# Redesigning a nanobody against an archaeal glyoxalase, one variant at a time

The target is a glyoxalase from Archaea, and the sequence used here may be only one domain of it. The binder is a nanobody of 120 residues. Both are numbered sequentially along the chain, not by an antibody scheme.

Target sequence: MKHPVYHSCVLLVEDVEKSKHFYNVVLGQKIVMDFGENLGFEGGLAIWNKDYALNLIFHENAKKLNVGTNNLEIYFETEDLDDLYERLVKENVTVIHPITEPPWGQRGFRIRDPDGHIVEFGEPMETTVRRLNMQGLSLEEIAKKSMMPMEFIKMALNKQ

Starting binder sequence: QVQLQESGGGLVQAGGSLRLSCAASGSIRSIIIIGWYRQAPGKEREFVAGITRDGGVMYADSVKGRFTISRDNDTVYLQMNSLKPEDTAVYYCAAFMWFPPHNGGYKFYWGQGTQVTVSS

The two are predicted to dock like this:
């Protein structure tokens, strides 16, 4: 039996132009399809006008539907975590939490998009490994904390 | 979700050269390492060379100076020079995909392997 293959996640949004500006202009995501009420970004994220989508899917039942709750999050990586955070704060984006470091060492933060969807930004694990090494952790301590394979750690540190 | 296709194996005389290729497709944005492992008959699979998405490289001591790993977009190459009979093995492309623990953690993906035979 062949299983389904994941391709994309579609966000239902109130204002397509506002969300397009946020993902394309503010977050730099490349548009690969634009059908007006529905557009897709490189990598598989898409947005779709909420009213259009709900009417298409549910017909006469669309008016009975409420927007959901905090049920999902979207994950991006950036090498410029601090700069992105500062820029988003200046644009008055709703911040869920500031830059923090969870137990595996990867720094990150969370915000809300224009419709309240949770968006997470994290640094690449190469950056995390290099920072842990600069803090004095041994390769084995880095492996235990970050849960990265030793081969990755050695390559990220590149000590040929 | 990730598919790895190897090519470039074959039979070569000692001292010769081969170039292996590994094309990655599918959900490749979260792959943080692509590399090569090899397995000779009766032996355990061993690391040969790897490259990170930002260009960091590592080689096994047994191949340093003879093998070069490189990357062009979604394809990783292993240039193998000065081949020895001891390099005879099935060479496997491998990819390490990683997400934060709350997003699924990690997974290794393996190619089907390509045979390299070095005759004396």

All the structures and binding outcomes described here were computed; none was measured in a laboratory.

In the starting model, all three binder loops met the target. In CDR1, I32 and I33 lay against the target's F152, with I33 also reaching M155. In CDR2, R53 formed salt bridges with the target's E77 and E126, while D54 paired with R130 despite sitting near the acidic E126. T52 and M58 covered the greasy patch around M155. CDR3 brought F96 to the target's M148 and P149, and W98 to W104, Q106, M125 and M148. P100, P101 and H102 clustered around W104, and H102 also hydrogen-bonded to R110 and E120. From the framework, F47 touched E151.

Each variant below was built on the running best, meaning the best-ranked design up to that point.

## 1. P101→R

There was reason to expect that P101→R would make binding to the target stronger, so it became the running best. P101, in CDR3, had rested on the target's W104 and M147. The arginine made only slight contact with W104, so the modelled contacts don't account for the gain. One possible reason is charge: the acidic E120 lies in this part of the target, and arginine is positive.

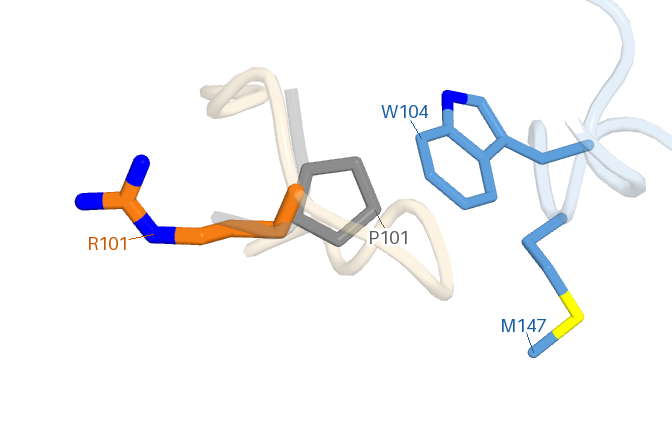
P101→R in CDR3, with the old side chain in gray, the new one in orange, and the target's W104 and M147 in blue. These views use one predicted model apiece and draw its polar contacts as dashes; the description keeps to bonds found in a majority of the models.

## 2. G56→F + P100→Y + H102→M

With G56→F + P100→Y + H102→M, the binder was predicted to bind the target far less strongly, and the running best stayed in place. Before the change, G56 in CDR2 lightly touched the target's M155, N158 and K159. In CDR3, P100 lay against Y75, and H102 had no lasting contact. The model could not place the three new side chains reliably, so the cause remains unclear. All three mutations enlarged or reshaped side chains at once, and none can be singled out.

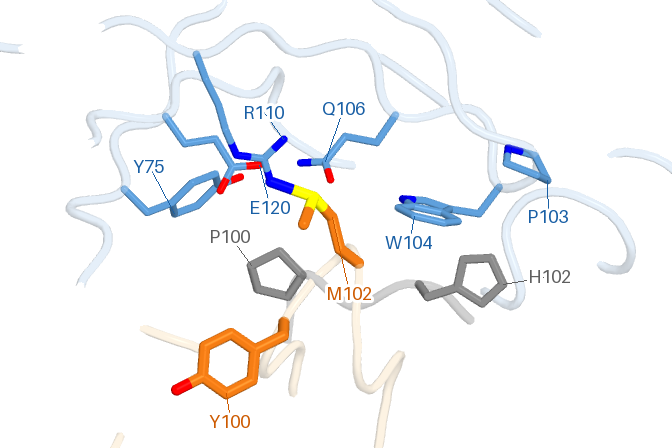
P100→Y and H102→M in CDR3, with the target's Y75, P103, W104, Q106, R110 and E120.

## 3. I33→Y

I33→Y vs. the running best, predicted binding: advantage to the variant, which was carried forward. I33, in CDR1, had covered the target's F152 and M155. Tyrosine kept both contacts, added E151, and hydrogen-bonded to that residue. The binder's M58 also moved against E151. The likely benefit is that tyrosine offers a broad aromatic face for the greasy residues and a polar hydroxyl for the glutamate.

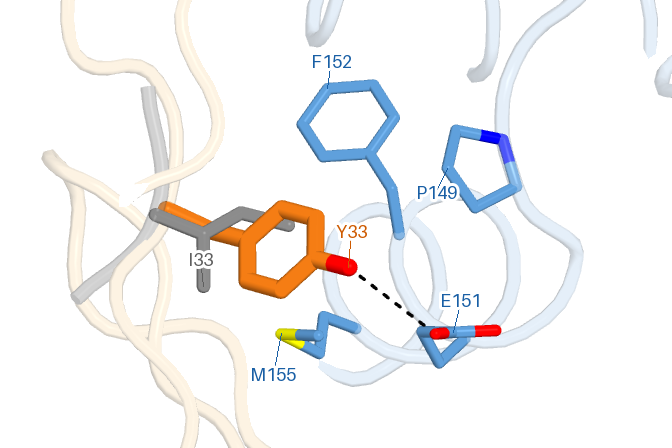
I33→Y in CDR1, with the target's P149, E151, F152 and M155.

## 4. V57→T

There was reason to expect that V57→T would make binding neither stronger nor weaker, and the running best was kept. V57 sits in CDR2, where its backbone hydrogen-bonded to the target's N158. T57 made the same bond. Since the backbone does this work, the swap to a similarly sized side chain probably had little to disturb.

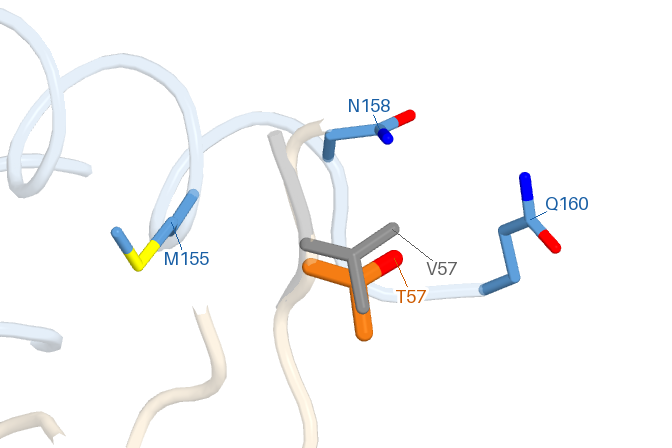
V57→T in CDR2, with the target's M155, N158 and Q160.

## 5. I32→K + W98→M

Edited by I32→K + W98→M, the binder was predicted to bind the target far less strongly, and the variant was dropped. In CDR1, K32 stayed against the target's F152 and gained a salt bridge with E126. In CDR3, M98 kept the contacts W98 had made with M125 and M148 but lost Q106.

Elsewhere, R101 moved against E120, while H102 touched M125 and hydrogen-bonded to the backbone of S146. Against these gains, R53 lost its salt bridge with E126, and D54 lost one with K159. The new lysine may simply have competed with R53 for the same glutamate. The pair doesn't reveal how much of the drop came from W98→M.

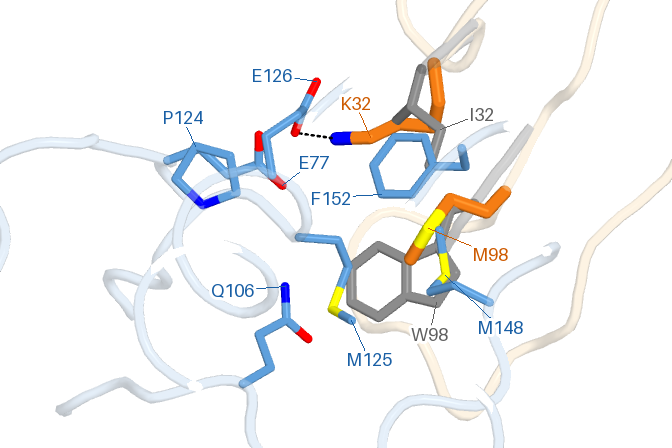
I32→K in CDR1 and W98→M in CDR3, with the target's E77, Q106, P124, M125, E126, M148 and F152.

## 6. W98→L + R101→P

W98→L + R101→P vs. the running best, predicted binding: advantage to the running best, which stayed unchanged. W98 had covered the target's Q106, M125 and M148, but L98 reached only M125. At the other CDR3 position, R101 had brushed W104, and P101 now brushed E120. R29 gained a hydrogen bond to the backbone of G43.

Leucine is smaller than tryptophan and lacks its aromatic rings, which may explain the lost coverage. The second mutation also removed a positive charge, so the blame can't be divided.

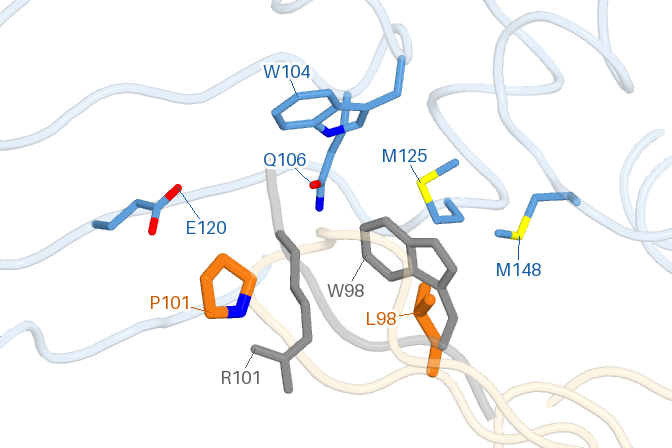
W98→L and R101→P in CDR3, with the target's W104, Q106, E120, M125 and M148.

## 7. Y33→P

There was reason to expect that Y33→P would make binding to the target much weaker, and it was not kept. Y33 had touched the target's E151, F152 and M155 and hydrogen-bonded to E151. P33 had no lasting contact with the target. I32 also came away from F152, and M58 from E151.

Some contacts did appear: I34 met M155, F96 met F152, and the backbone of R53 hydrogen-bonded to E126. They evidently didn't compensate in the prediction. Proline has neither an aromatic ring nor a hydroxyl, a plausible reason for the loss.

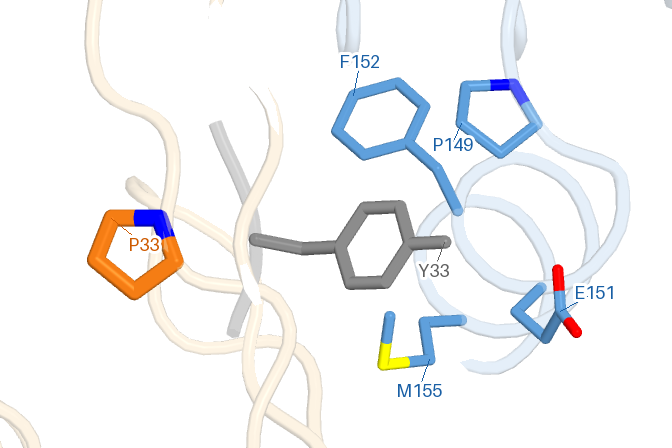
Y33→P in CDR1, with the target's P149, E151, F152 and M155.

## 8. I32→L + G55→N + N103→P

Edited by I32→L + G55→N + N103→P, the binder was predicted to bind the target more strongly, and all three mutations were carried forward. In CDR1, L32 kept I32's contact with the target's F152 and added M125. In CDR2, G55 had only grazed Q160, whereas N55 formed a backbone-to-backbone hydrogen bond with it. In CDR3, P103 settled against W104 and M147, which N103 had merely brushed.

R53 and V57 also gained contacts, with E126 and Q160 respectively, though D54 lost its salt bridge with K159. Two of the new side chains are greasy and lie beside greasy target residues, which may have helped. The credit still belongs to the group.

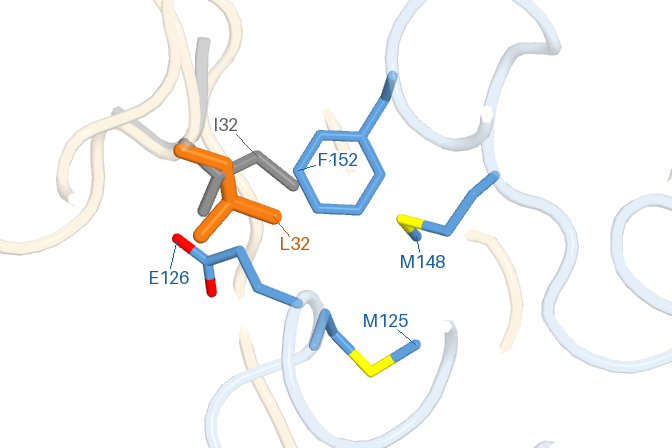
I32→L in CDR1, with the target's M125, E126, M148 and F152.

## 9. V57→S

V57→S vs. the running best, predicted binding: a tie, so the running best was retained. S57 kept both kinds of hydrogen bond that V57's backbone had made with the target's N158, but lost contact with Q160. N55 also lost its backbone bond to Q160, while R101 gained a salt bridge with E73. These shifts may have offset one another.

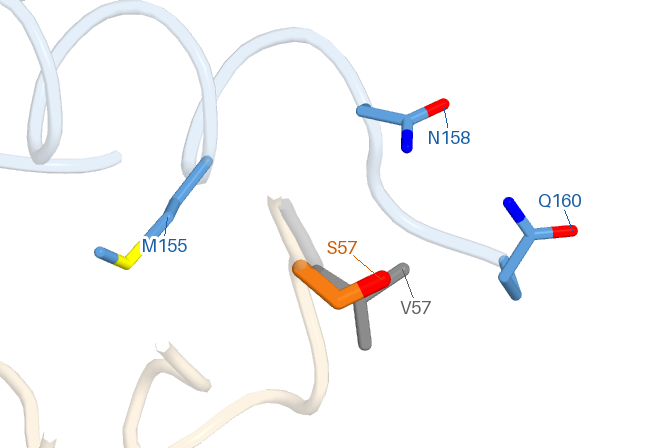
V57→S in CDR2, with the target's M155, N158 and Q160.

## 10. G50→L + F108→I

There was reason to expect that G50→L + F108→I would make binding to the target much weaker, and the variant was set aside. G50, in CDR2, had barely met the target's M155. L50 lay against both M155 and E151. In CDR3, neither F108 nor I108 held a lasting contact.

The new leucine contacts came with losses nearby: Y33 left E151 and M155, and F47 left M155. Y33 moved to P149, Y37 to E151, and R101 came close to the like-charged R110. Leucine's extra bulk may have crowded its neighbors, although F108→I could also have contributed.

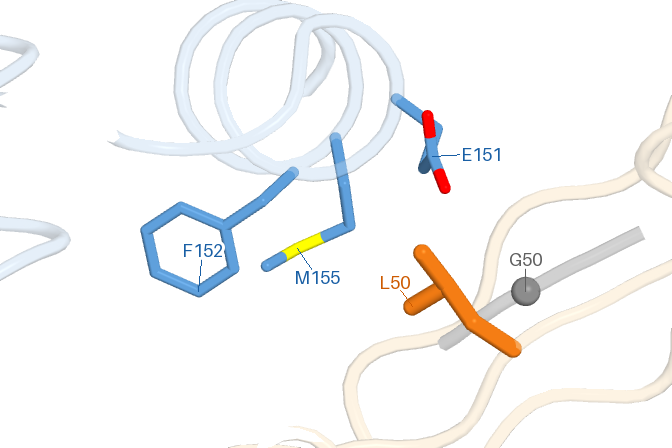
G50→L in CDR2, with the target's E151, F152 and M155.

## 11. N55→S

Edited by N55→S, the binder was predicted to bind the target about as strongly as before, and the running best remained. S55 kept the backbone-to-backbone hydrogen bond with the target's Q160, and D54 regained its salt bridge with K159. As the main contact belongs to the backbone, a small polar side chain probably serves as well as asparagine.

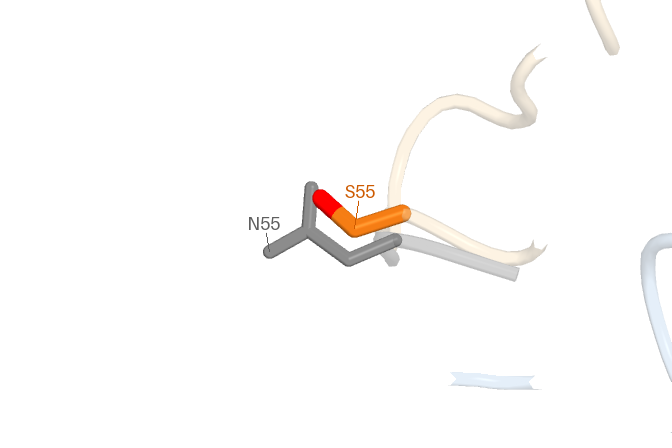
N55→S in CDR2, where no target residue is close enough to be drawn.

## 12. R53→I + N55→W

R53→I + N55→W vs. the running best, predicted binding: a large advantage to the running best, which was kept. R53 had formed salt bridges with the target's E77 and E126, and I53 only grazed E126. W55 preserved the backbone hydrogen bond with Q160. D54 moved against E126, and R101 formed a salt bridge with E73.

Isoleucine carries no charge to pair with the two glutamates, which likely hurt. The large tryptophan arrived at the same time, so its share is unknown.

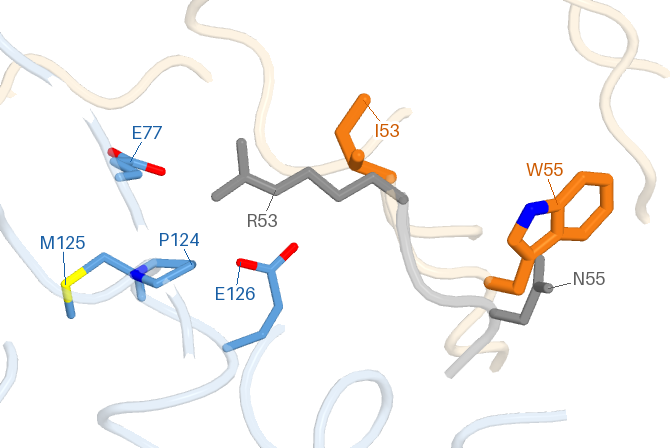
R53→I and N55→W in CDR2, with the target's E77, P124, M125 and E126.

## 13. D54→R

There was reason to expect that D54→R would make binding to the target weaker, so it was not adopted. D54 had paired with the target's R130 and touched K159, though it sat close to the like-charged E79 and E126. R54 formed salt bridges with E77 and E79, lay against E79, P124 and E126, and made a backbone hydrogen bond to E126. T52 also contacted and hydrogen-bonded to E126.

In exchange, R53 lost its salt bridge and its other contact with E126, and N55 lost its bond to Q160. Reversing the charge gave up the match with R130 and perhaps set two arginines competing for the same acidic patch.

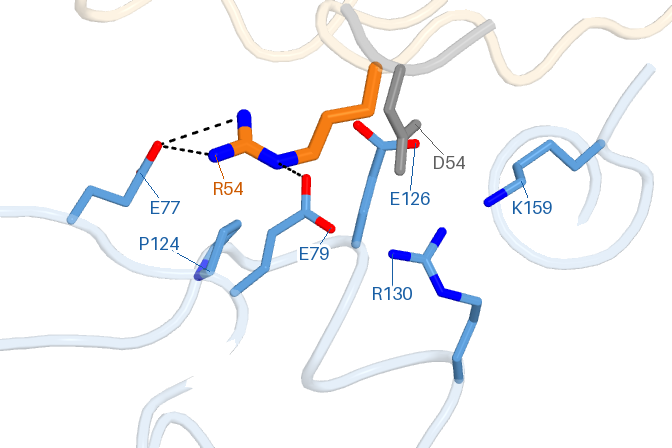
D54→R in CDR2, with the target's E77, E79, P124, E126, R130 and K159.

## 14. Y106→G + F108→Y

Edited by Y106→G + F108→Y, the binder was predicted to bind the target more strongly, and it became the running best. Both positions are in CDR3. Y106 had only skimmed the target's M147, and G106 had no lasting contact. F108 had none either, while Y108 lightly met P149 and E151. R53 lost some contact with E126. Such small changes don't explain the improvement, and the two mutations weren't tested apart.

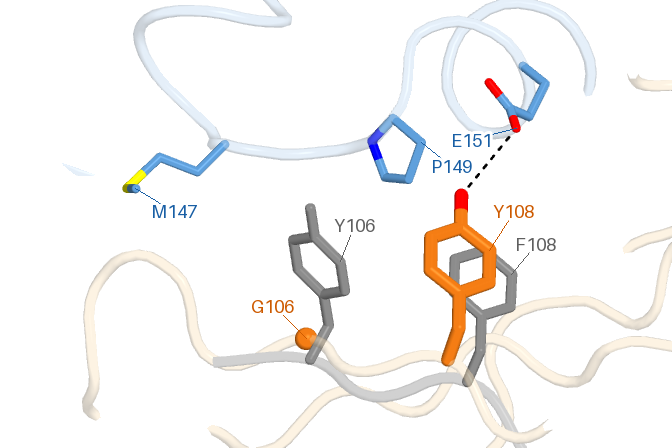
Y106→G and F108→Y in CDR3, with the target's M147, P149 and E151.

## 15. Y33→L + G50→T

Y33→L + G50→T vs. the running best, predicted binding: a large advantage to the running best, which stayed in place. Y33 had covered the target's F152 and M155. L33 kept F152 and touched E151, but lost M155, which T50 now contacted instead. F47 also left M155, T52 left F152, and D54 left K159. Leucine lacks tyrosine's aromatic ring and hydroxyl, a likely handicap here, but the added bulk at position 50 may matter too.

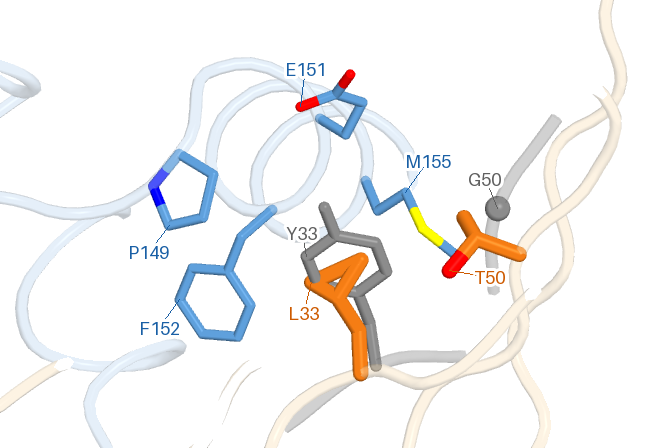
Y33→L in CDR1 and G50→T in CDR2, with the target's P149, E151, F152 and M155.

## 16. G50→V + W98→F + P100→W

There was reason to expect that G50→V + W98→F + P100→W would make binding to the target much weaker, and none of the mutations was kept. G50 had barely touched the target's M155, W98 had covered Q106, M125 and M148, and P100 had rested on Y75. The model gave no dependable placement for the replacements, so the contacts can't show which mutation did the damage.

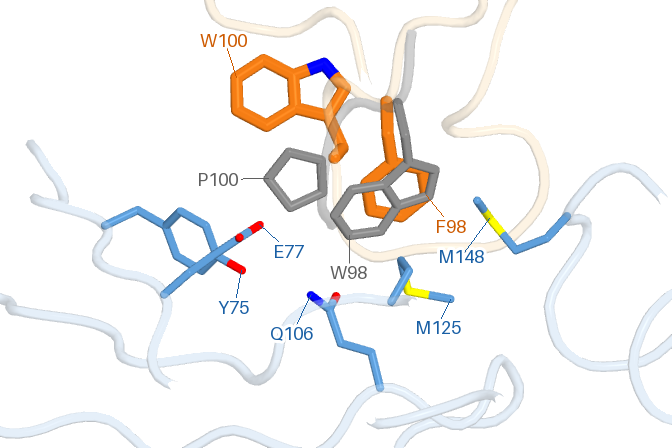
W98→F and P100→W in CDR3, with the target's Y75, E77, Q106, M125 and M148.

## 17. V57→L

Edited by V57→L, the binder was predicted to bind the target just as strongly, and the running best was unchanged. L57 reproduced V57's backbone hydrogen bonds with the target's N158 and its contact with Q160. Both side chains are greasy, and the slightly larger one apparently brought nothing new.

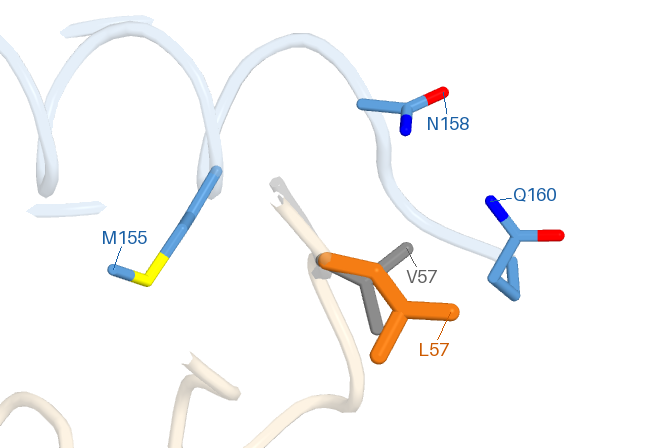
V57→L in CDR2, with the target's M155, N158 and Q160.

## 18. R29→K

R29→K vs. the running best, predicted binding: a tie, and the running best was kept. R29, in CDR1, had barely touched the target's G43, and K29 did the same. The positive charge was preserved too, so little of substance changed.

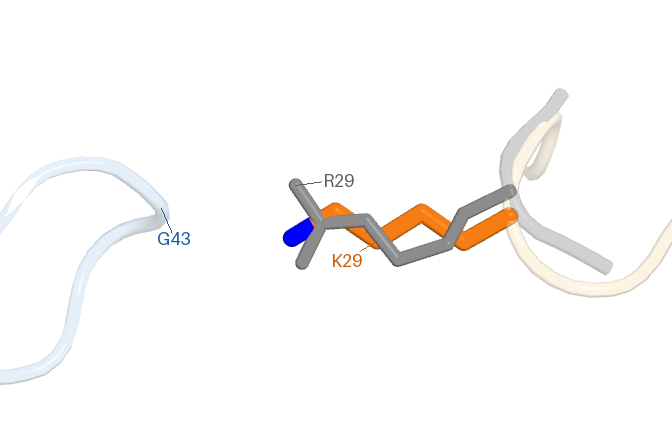
R29→K in CDR1, with the target's G43.

## The design that came out on top

The best-ranked design was the variant from section 14. It combines I32→L, I33→Y, G55→N, P101→R, N103→P, Y106→G and F108→Y, and it was predicted to bind far more strongly than the starting design.

Final binder sequence: QVQLQESGGGLVQAGGSLRLSCAASGSIRSILYIGWYRQAPGKEREFVAGITRDNGVMYADSVKGRFTISRDNDTVYLQMNSLKPEDTAVYYCAAFMWFPRHPGGGKYYWGQGTQVTVSS

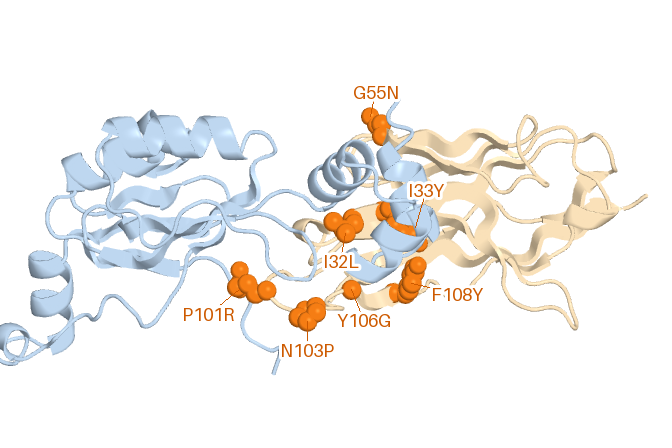
The whole final complex, with the target in pale blue, the binder in pale orange, and the side chains that differ from the start as orange spheres.

## What this target wants from a binder

The predictions favor a greasy, partly aromatic surface flanked by well-placed charges. At position 33, tyrosine suits the target's F152 and M155. It outranked isoleucine, and proline alone was much worse. Leucine also fell far behind, though alongside G50→T. Leucine at 32 fits beside M125 and F152, but it was adopted as part of a group.

Tryptophan at 98 looks worth keeping for Q106, M125 and M148. Methionine, leucine and phenylalanine all appeared in weaker-ranked variants, each with other mutations.

Charge should match its surroundings. R53 faces E77 and E126, and D54 pairs with R130; reversing D54 alone lowered the prediction. Arginine at 101 was favored over proline, and the final model pairs it with E73 and E120.

Position 57 is forgiving: threonine, serine and leucine all tied with valine, in keeping with a contact made mainly by the backbone. Serine also matched asparagine at 55, and lysine matched arginine at 29.

The predictions advise caution about adding bulk at G50 or replacing P100 with a large aromatic. Every such variant ranked far worse, though always with other mutations present. They also warn against counting contacts alone: D54→R gained salt bridges and still ranked lower, while P101→R lost contacts and ranked higher.